# Fitting a nanobody to a helical face of a DUF3791 protein

How do flexible loops cover a helical surface where greasy side chains sit beside charged ones? Burying hydrocarbon is favorable, but stripping water from a charge is costly. A nanobody meets this problem on its target here, a DUF3791 domain-containing protein from Bacteroidales.

Target sequence: MLPYLVELTREERILGFVATSIETLSRRLNRPYIEVYAAMKESGALQYMVDCYEPLHTQSREYVDDSILEFIHNRNISI

Starting nanobody: QVQLQESGGGLVQAGGSLRLSCAASGRTDGVGRMGWFRQAPGKEREFVAAVILIFGVTYYADSVKGRFTISRDNAKNTVFLQMNSLKPEDTAVYYCAGWEGLGFDFSREAADYWGKGTQVTVSS

The two are predicted to dock like this:
């Protein structure tokens, strides 16, 4: 059964959504996962993604990533 | 590119404990997940445990839940497997595995990097 998940909980889907965003932002910014994750956590962008998961995860990857970066930069966190 | 080196294997009596280590070196920035498989003689390599490094989220095979604990030290690019209440059926070569990225596919087939393995022998 492990490592194969037959059905994902909402928390697991949100974790996957966050993980994908870290991967794409890491590639776009040429920054390690840990730096991107730290900026998302410190800015509150991570909580924003959790709170708004339902409407946000259906948007384009570009829209999501732009929204996260804008969220981070509006709080004066350099990334 | 990425090298994985296991250590900590050995001979132990049933009921005993061992702690395995796996150190990653090379271009480790893309390695988002690490874990352990094991292979007993005549059997296929089977999943034991894994961790998504930045989140600290862990997964275990049913056969080891409650007895084994995976942990990590991200500063040293190292994961550990604390093995308690060891049984003869835990006897195997234990392999460290690494996966690029942060997904949930911890299958043997998806692993990008493998260590050479460390022998664990549990005598009755």
């Amino acid at each position: 059964m492990l490592p194969y998940l037959v059905e994902l909980t909402r928390e697991e889907r949100i974790l996957g959504f966050v993980a994908t965003s870290i991967e794409t932002l890491s590639r776009r910014l040429n920054r390690p996962y840990i730096e991107v994750y730290a900026a998302m956590k410190e800015s509150g962008a991570l909580q924003y993604m959790v709170d708004c998961y339902e409407p946000l995860h259906t948007q384009s990857r570009e829209y999501v990533d732009d929204s996260i970066l804008e969220f981070i930069h509006n709080r004066n966190i350099s990334i | 590119q990425v090298q994985l080196q296991e250590s900590g294997g050995g001979l132990v009596q049933a009921g005993g404990s061992l702690r395995l280590s796996c150190a990653a070196s090379g271009r480790t920035d893309g390695v988002g997940r690490m874990g352990w498989f094991r292979q007993a003689p005549g059997k296929e390599r089977e999943f034991v445990a894994a961790v998504i490094l930045i989140f600290g989220v862990t997964y275990y095979a049913d056969s080891v839940k409650g007895r084994f604990t995976i942990s990590r030290d991200n500063a040293k690019n190292t994961v550990f497997l604390q093995m308690n209440s060891l049984k003869p059926e835990d006897t195997a070569v234990y392999y460290c595995a690494g996966w690029e990225g942060l997904g949930f596919d911890f299958s043997r087939e998806a692993a990008d990097y493998w260590g050479k393995g460390t022998q664990v022998t549990v005598s009755s």

All structures and binding outcomes here are model predictions, and experiments might show otherwise. Numbering is sequential along each chain, with no antibody scheme, and residues belong to the binder unless marked as the target's. Each trial mutates the incumbent, the best design so far.

## The binding loops and the central helix

Q: Trial 1 puts arginine in place of Gly30, leucine in place of Phe55 and serine in place of Gly103, in loops CDR1, CDR2 and CDR3 respectively. Gly30 grazes target Tyr33, Gly103 grazes target Glu23, and Phe55 rests against target Leu15, Val18, Ala19, Ile22 and Tyr37. Is an improvement predicted?

A: No, the two are roughly equal, so the starting design stays. Arg30 hydrogen-bonds to target Ser26 but approaches the like charge of target Arg27. Leu55 reaches only target Ala19 and Tyr37, so gains and losses may cancel.

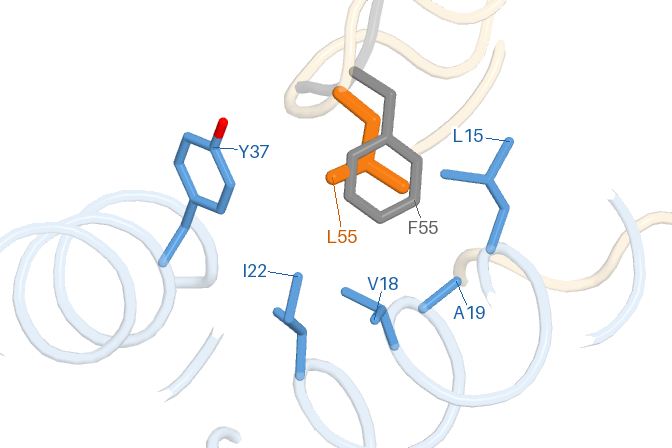
Leucine in place of Phe55, with the old side chain gray, the new one orange, and target Leu15, Val18, Ala19, Ile22 and Tyr37 blue. In every panel, a dashed line is a polar contact in that particular model; the text goes by what most predictions agree on, which may be fewer bonds.

Q: Trial 2 takes serine in place of Gly103 alone, at the edge of target Glu23. Is the modelled binder better or worse?

A: Better, and Ser103 is carried forward. It still only brushes target Glu23, so contacts do not explain the gain. Serine may restrain the loop.

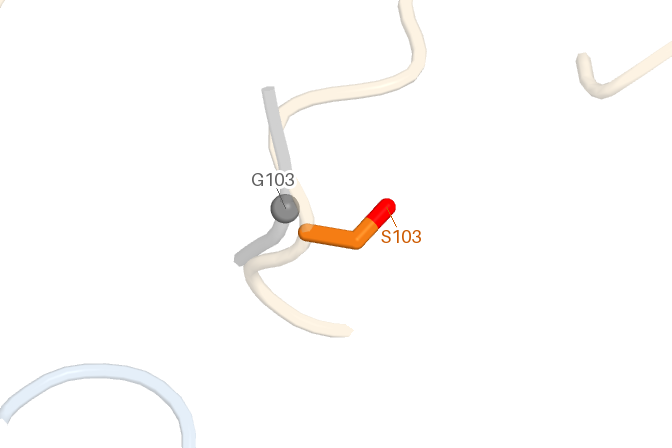
Serine in place of Gly103, with no target residue close enough to draw.

Q: Trial 3 puts phenylalanine in place of Gly30 and tryptophan in place of both Phe55 and Tyr59. Gly30 skims target Tyr33, Phe55 covers the hydrophobic patch around target Ala19, and Tyr59 has no stable partner. How does predicted affinity compare?

A: It falls far short of the incumbent's, and no reliable binding pose emerges. The added bulk may crowd the interface, though no single mutation can be blamed.

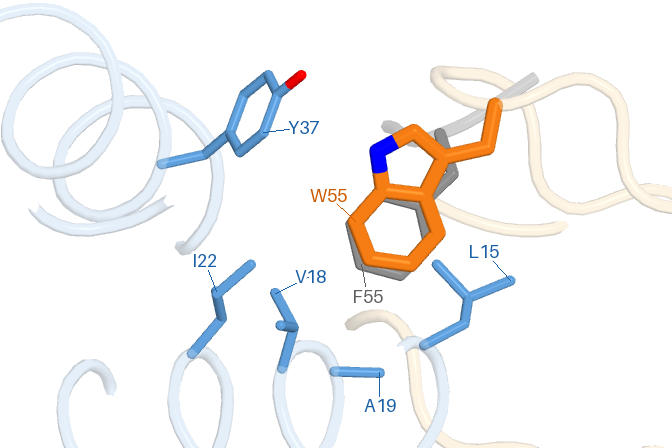
Tryptophan in place of Phe55, with target Leu15, Val18, Ala19, Ile22 and Tyr37.

Q: Trial 4 isolates leucine in place of Phe55, whose ring spans the patch from target Leu15 to Tyr37. Would predicted binding stay the same?

A: No, it drops sharply. Leucine keeps target Ala19 and Tyr37 but loses Leu15, Val18 and Ile22, probably leaving the patch poorly covered in this background.

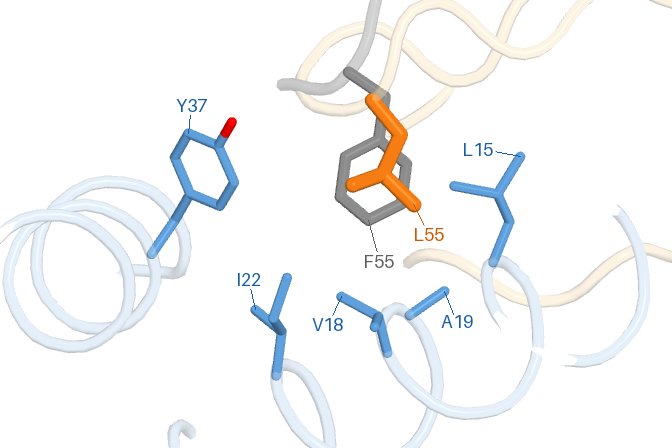
Leucine in place of Phe55, beside target Leu15, Val18, Ala19, Ile22 and Tyr37.

## Around target Tyr33 and Met1

Q: Trial 5 puts proline in place of Gly101 and leucine in place of Phe106, both in CDR3. The Gly101 backbone hydrogen-bonds to target Tyr33, while Phe106 brushes target Met1. Is this predicted to improve on the incumbent?

A: No, it is a large step backward, with no dependable pose. Proline restricts the backbone and lacks an amide hydrogen, which could disturb that bond, but its effect is not isolated.

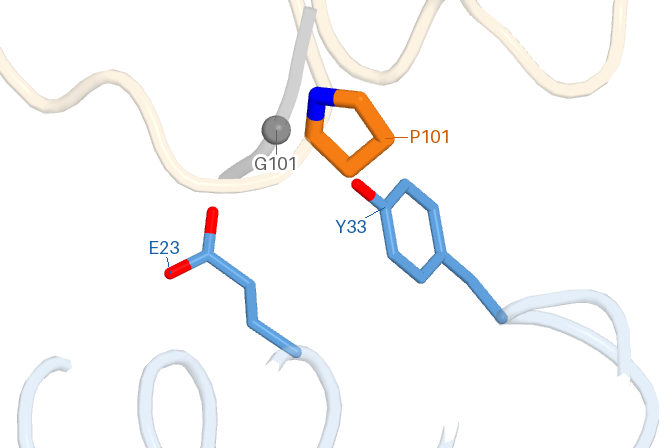
Proline in place of Gly101, laid onto the earlier design's pose beside target Glu23 and Tyr33.

Q: Trial 6 puts isoleucine in place of Asp29, a CDR1 residue lightly touching target Pro32 and Tyr33. Should we expect a better or a worse binder?

A: A worse one. Ile29 settles against target Pro32, so the new contact does not explain the loss. Aspartate may better suit the solvent or the loop's shape.

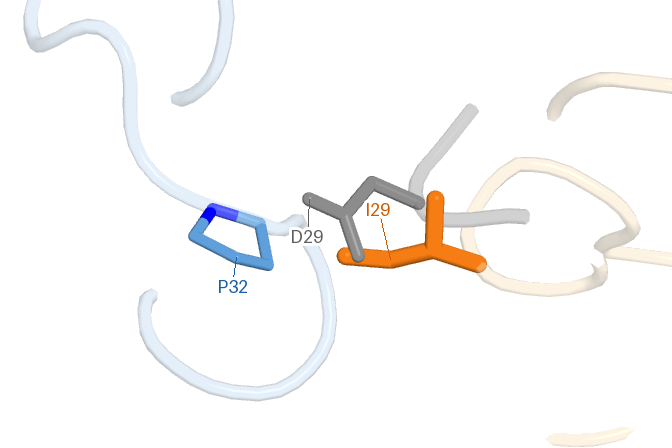
Isoleucine in place of Asp29, next to target Pro32.

Q: Trial 7 combines leucine in place of Asp29, serine in place of Thr58 and glycine in place of Ser107. Asp29 skims target Pro32 and Tyr33, Thr58 in CDR2 makes no lasting contact, and Ser107 in CDR3 leans on target Met1. How does computed affinity compare?

A: It falls far short, and the binder's placement becomes uncertain. Losing Asp29 again may contribute, as may a looser CDR3.

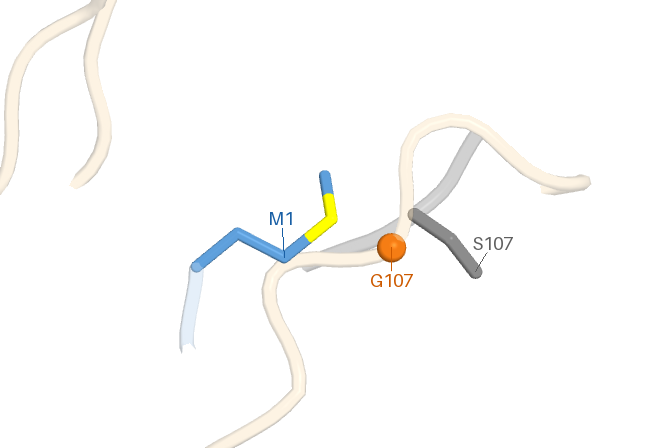
Glycine in place of Ser107, laid onto the earlier design's pose near target Met1.

Q: Trial 8 changes only that neighbor of target Met1, with threonine in place of Ser107. Would predicted binding remain the same?

A: Yes, roughly, and the incumbent stays. Thr107 has no persistent target contact, suggesting that this touch on target Met1 matters little.

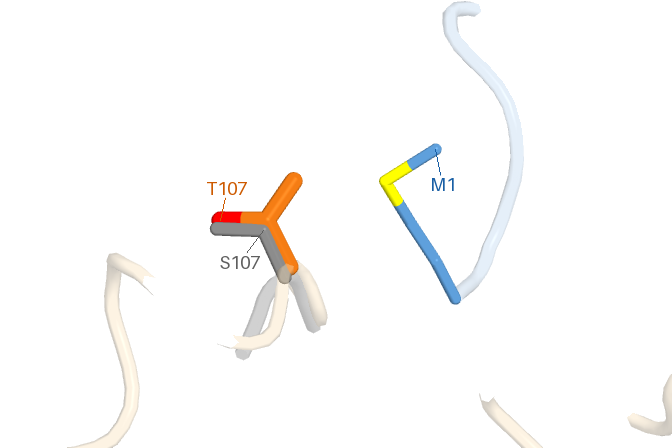
Threonine in place of Ser107, with target Met1.

## CDR2 and the patch around target Tyr37

Q: Trial 9 puts tyrosine in place of Phe55, which lies against target Leu15, Val18, Ala19, Ile22 and Tyr37. Is an improvement predicted?

A: No, it is a large setback, without a trustworthy pose. Tyrosine adds only a hydroxyl, which may lack room or a hydrogen-bond partner on this greasy surface.

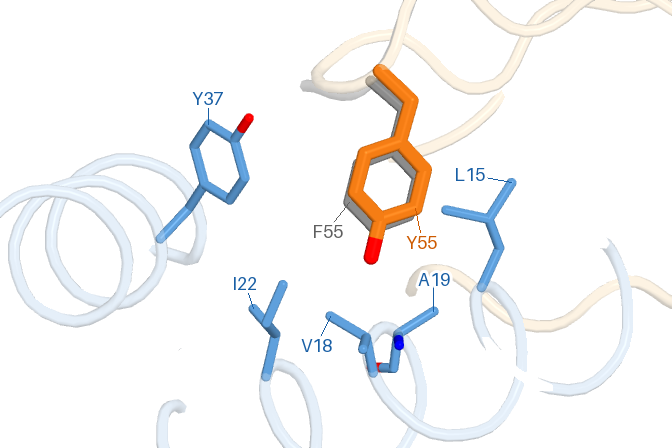
Tyrosine in place of Phe55, with target Leu15, Val18, Ala19, Ile22 and Tyr37.

Q: Trial 10 brings arginine in place of Gly30, valine in place of Ile54 and threonine in place of Val57. Gly30 grazes target Tyr33. In CDR2, Ile54 contacts target Ile22, Tyr33, Ile34 and Tyr37, and Val57 meets target Leu15. Is the modelled binder better or worse?

A: Better, and all three mutations are kept. Arg30 hydrogen-bonds to target Ser26, and Asp29 now rests on target Pro32. Val54 retains target Ile34 and Tyr37, while Thr57 only skims target Leu15. The CDR1 gains may outweigh the lighter CDR2 packing, but the credit cannot be divided.

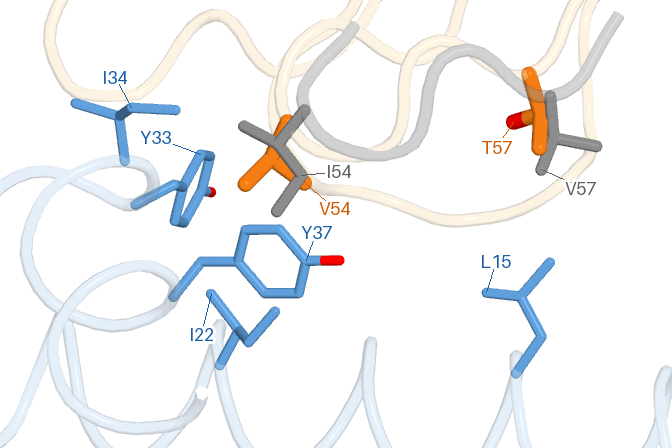
Valine in place of Ile54 and threonine in place of Val57, with target Leu15, Ile22, Tyr33, Ile34 and Tyr37.

Q: Trial 11 puts aspartate in place of Arg30, valine in place of Phe55 and tyrosine in place of Asp105. Arg30 bonds to target Ser26, Phe55 covers the hydrophobic patch, and Asp105 in CDR3 has no regular partner. How does predicted affinity compare?

A: It falls far below the incumbent's, with no convincing pose. Valine may be too short for the patch, and aspartate too short to reach target Ser26.

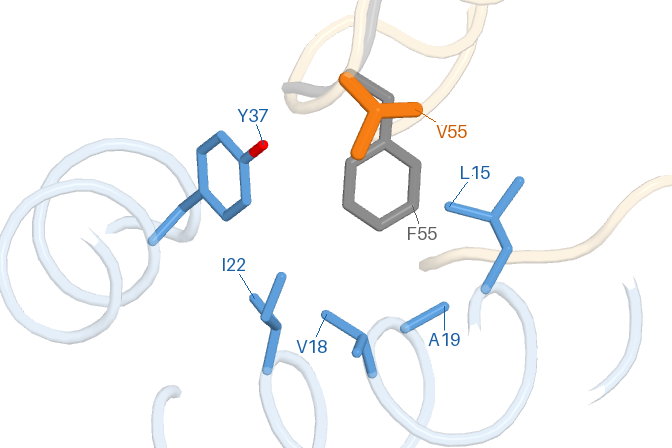
Valine in place of Phe55, laid onto the earlier design's pose against target Leu15, Val18, Ala19, Ile22 and Tyr37.

## CDR3 and CDR2 along the helix

Q: Trial 12 puts isoleucine in place of Leu102, which nestles against target Ala19, Ile22, Glu23 and Tyr33 and hydrogen-bonds to that glutamate through its backbone. Should we expect a better or a worse binder?

A: A much worse one. The hydrogen bond survives, and only the packing against target Glu23 disappears. That seems small for such a loss, so branching nearer the backbone may also strain the loop.

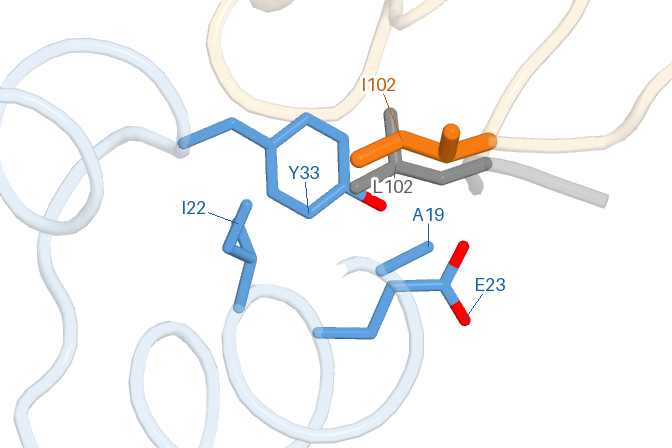
Isoleucine in place of Leu102, with target Ala19, Ile22, Glu23 and Tyr33.

Q: Trial 13 combines leucine in place of Arg30, methionine in place of Leu102 and aspartate in place of Phe106. Arg30 bonds to target Ser26, Leu102 sits between target Ala19 and Tyr33, and Phe106 now lacks a stable contact. Is an improvement predicted?

A: No, it is a large step backward, and the pose is unresolved. Leu30 cannot make arginine's hydrogen bond, and flexible methionine may fit less snugly, though neither effect is isolated.

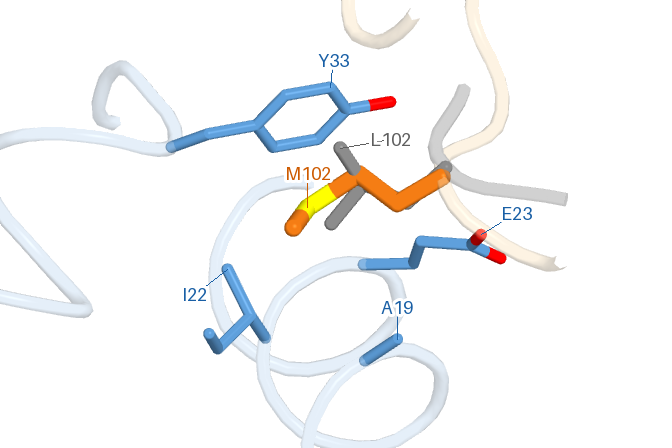
Methionine in place of Leu102, with target Ala19, Ile22, Glu23 and Tyr33.

Q: Trial 14 puts leucine in place of both Phe55 and Phe104. Both rings touch target Leu15, and Phe55 also meets target Val18, Ala19, Ile22 and Tyr37. Is the modelled binder better or worse?

A: Better, and both leucines are kept. Leu55 contacts target Ala19, Tyr37 and, unlike in its earlier appearances, Ile22. Leu104 and Thr57 both press on target Leu15, although Asp29 leaves target Pro32 and Arg30 nears the like charge of target Arg27. Since Leu55 alone hurts in trial 4, its fit probably depends on Leu104, the trial 10 mutations, or both.

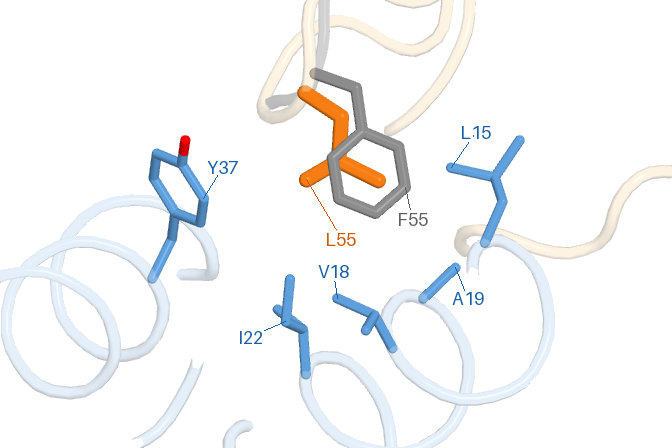
Leucine in place of Phe55, among target Leu15, Val18, Ala19, Ile22 and Tyr37.

Q: Trial 15 puts tyrosine in place of Leu104, which rests on target Leu15. How does computed affinity compare with the incumbent's?

A: It falls far short. Tyr104 lies on target Gly16 instead, and framework Phe47 picks up target Met1. Phenylalanine is tolerated at 104 in earlier designs, so the hydroxyl or the changed neighbors may matter more than the ring itself.

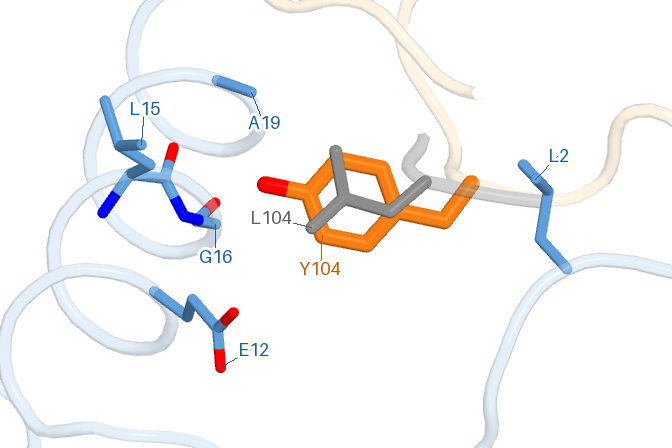
Tyrosine in place of Leu104, with target Leu2, Glu12, Leu15, Gly16 and Ala19.

Q: Trial 16 brings aspartate in place of Thr57, histidine in place of Tyr59 and leucine in place of Gly101. Thr57 contacts target Leu15, Tyr59 contacts target Leu2, and the Gly101 backbone bonds to target Tyr33. Would predicted binding stay the same?

A: No, it drops steeply, leaving no reliable pose. A charge beside target Leu15 or a side chain at position 101 could each be responsible.

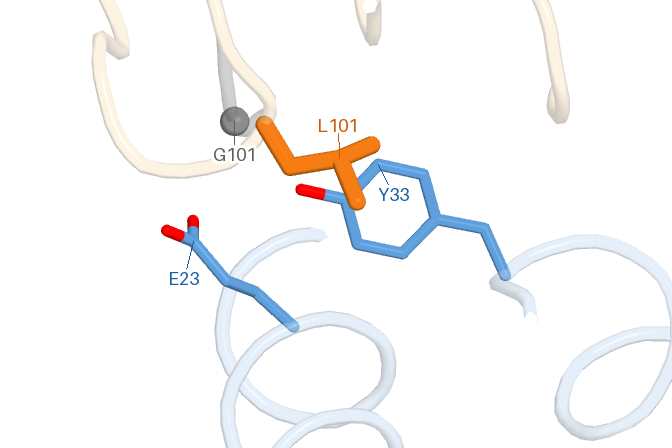
Leucine in place of Gly101, laid onto the earlier design's pose beside target Glu23 and Tyr33.

## The whole interface

The best design comes from trial 14, and it is predicted to bind far better than the start, in a confidently modelled pose. It carries Arg30, Val54, Leu55, Thr57, Ser103 and Leu104.

Final nanobody: QVQLQESGGGLVQAGGSLRLSCAASGRTDRVGRMGWFRQAPGKEREFVAAVILVLGTTYYADSVKGRFTISRDNAKNTVFLQMNSLKPEDTAVYYCAGWEGLSLDFSREAADYWGKGTQVTVSS

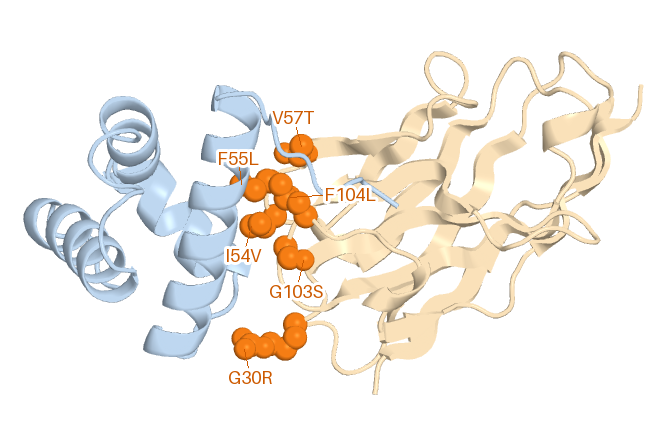
The final complex, with the target pale blue, the binder pale orange and side chains that differ from the start as orange spheres.

The predictions favor a closely fitted hydrophobic center. Leu102 lies against target Ala19, Ile22, Glu23 and Tyr33, Val54 covers target Tyr33, Ile34 and Tyr37, and uncharged Thr57 and Leu104 share target Leu15. Position 55 prefers a sizeable nonpolar side chain: phenylalanine in the original surroundings, or leucine alongside the later mutations.

Around that center, they favor keeping the backbone hydrogen bonds from Gly101 to target Tyr33 and from Leu102 to target Glu23, along with serine at 103 and aspartate at 29. Tyr59 rests on target Leu2, and Arg30 is accommodated near target Arg27, although its bond to target Ser26 is not evident in the final model.

They disfavor tyrosine at 55 or 104 and isoleucine at 29 or 102. Replacing Gly101 or putting a charge at 57 also looks risky, though that evidence comes only from combined mutations.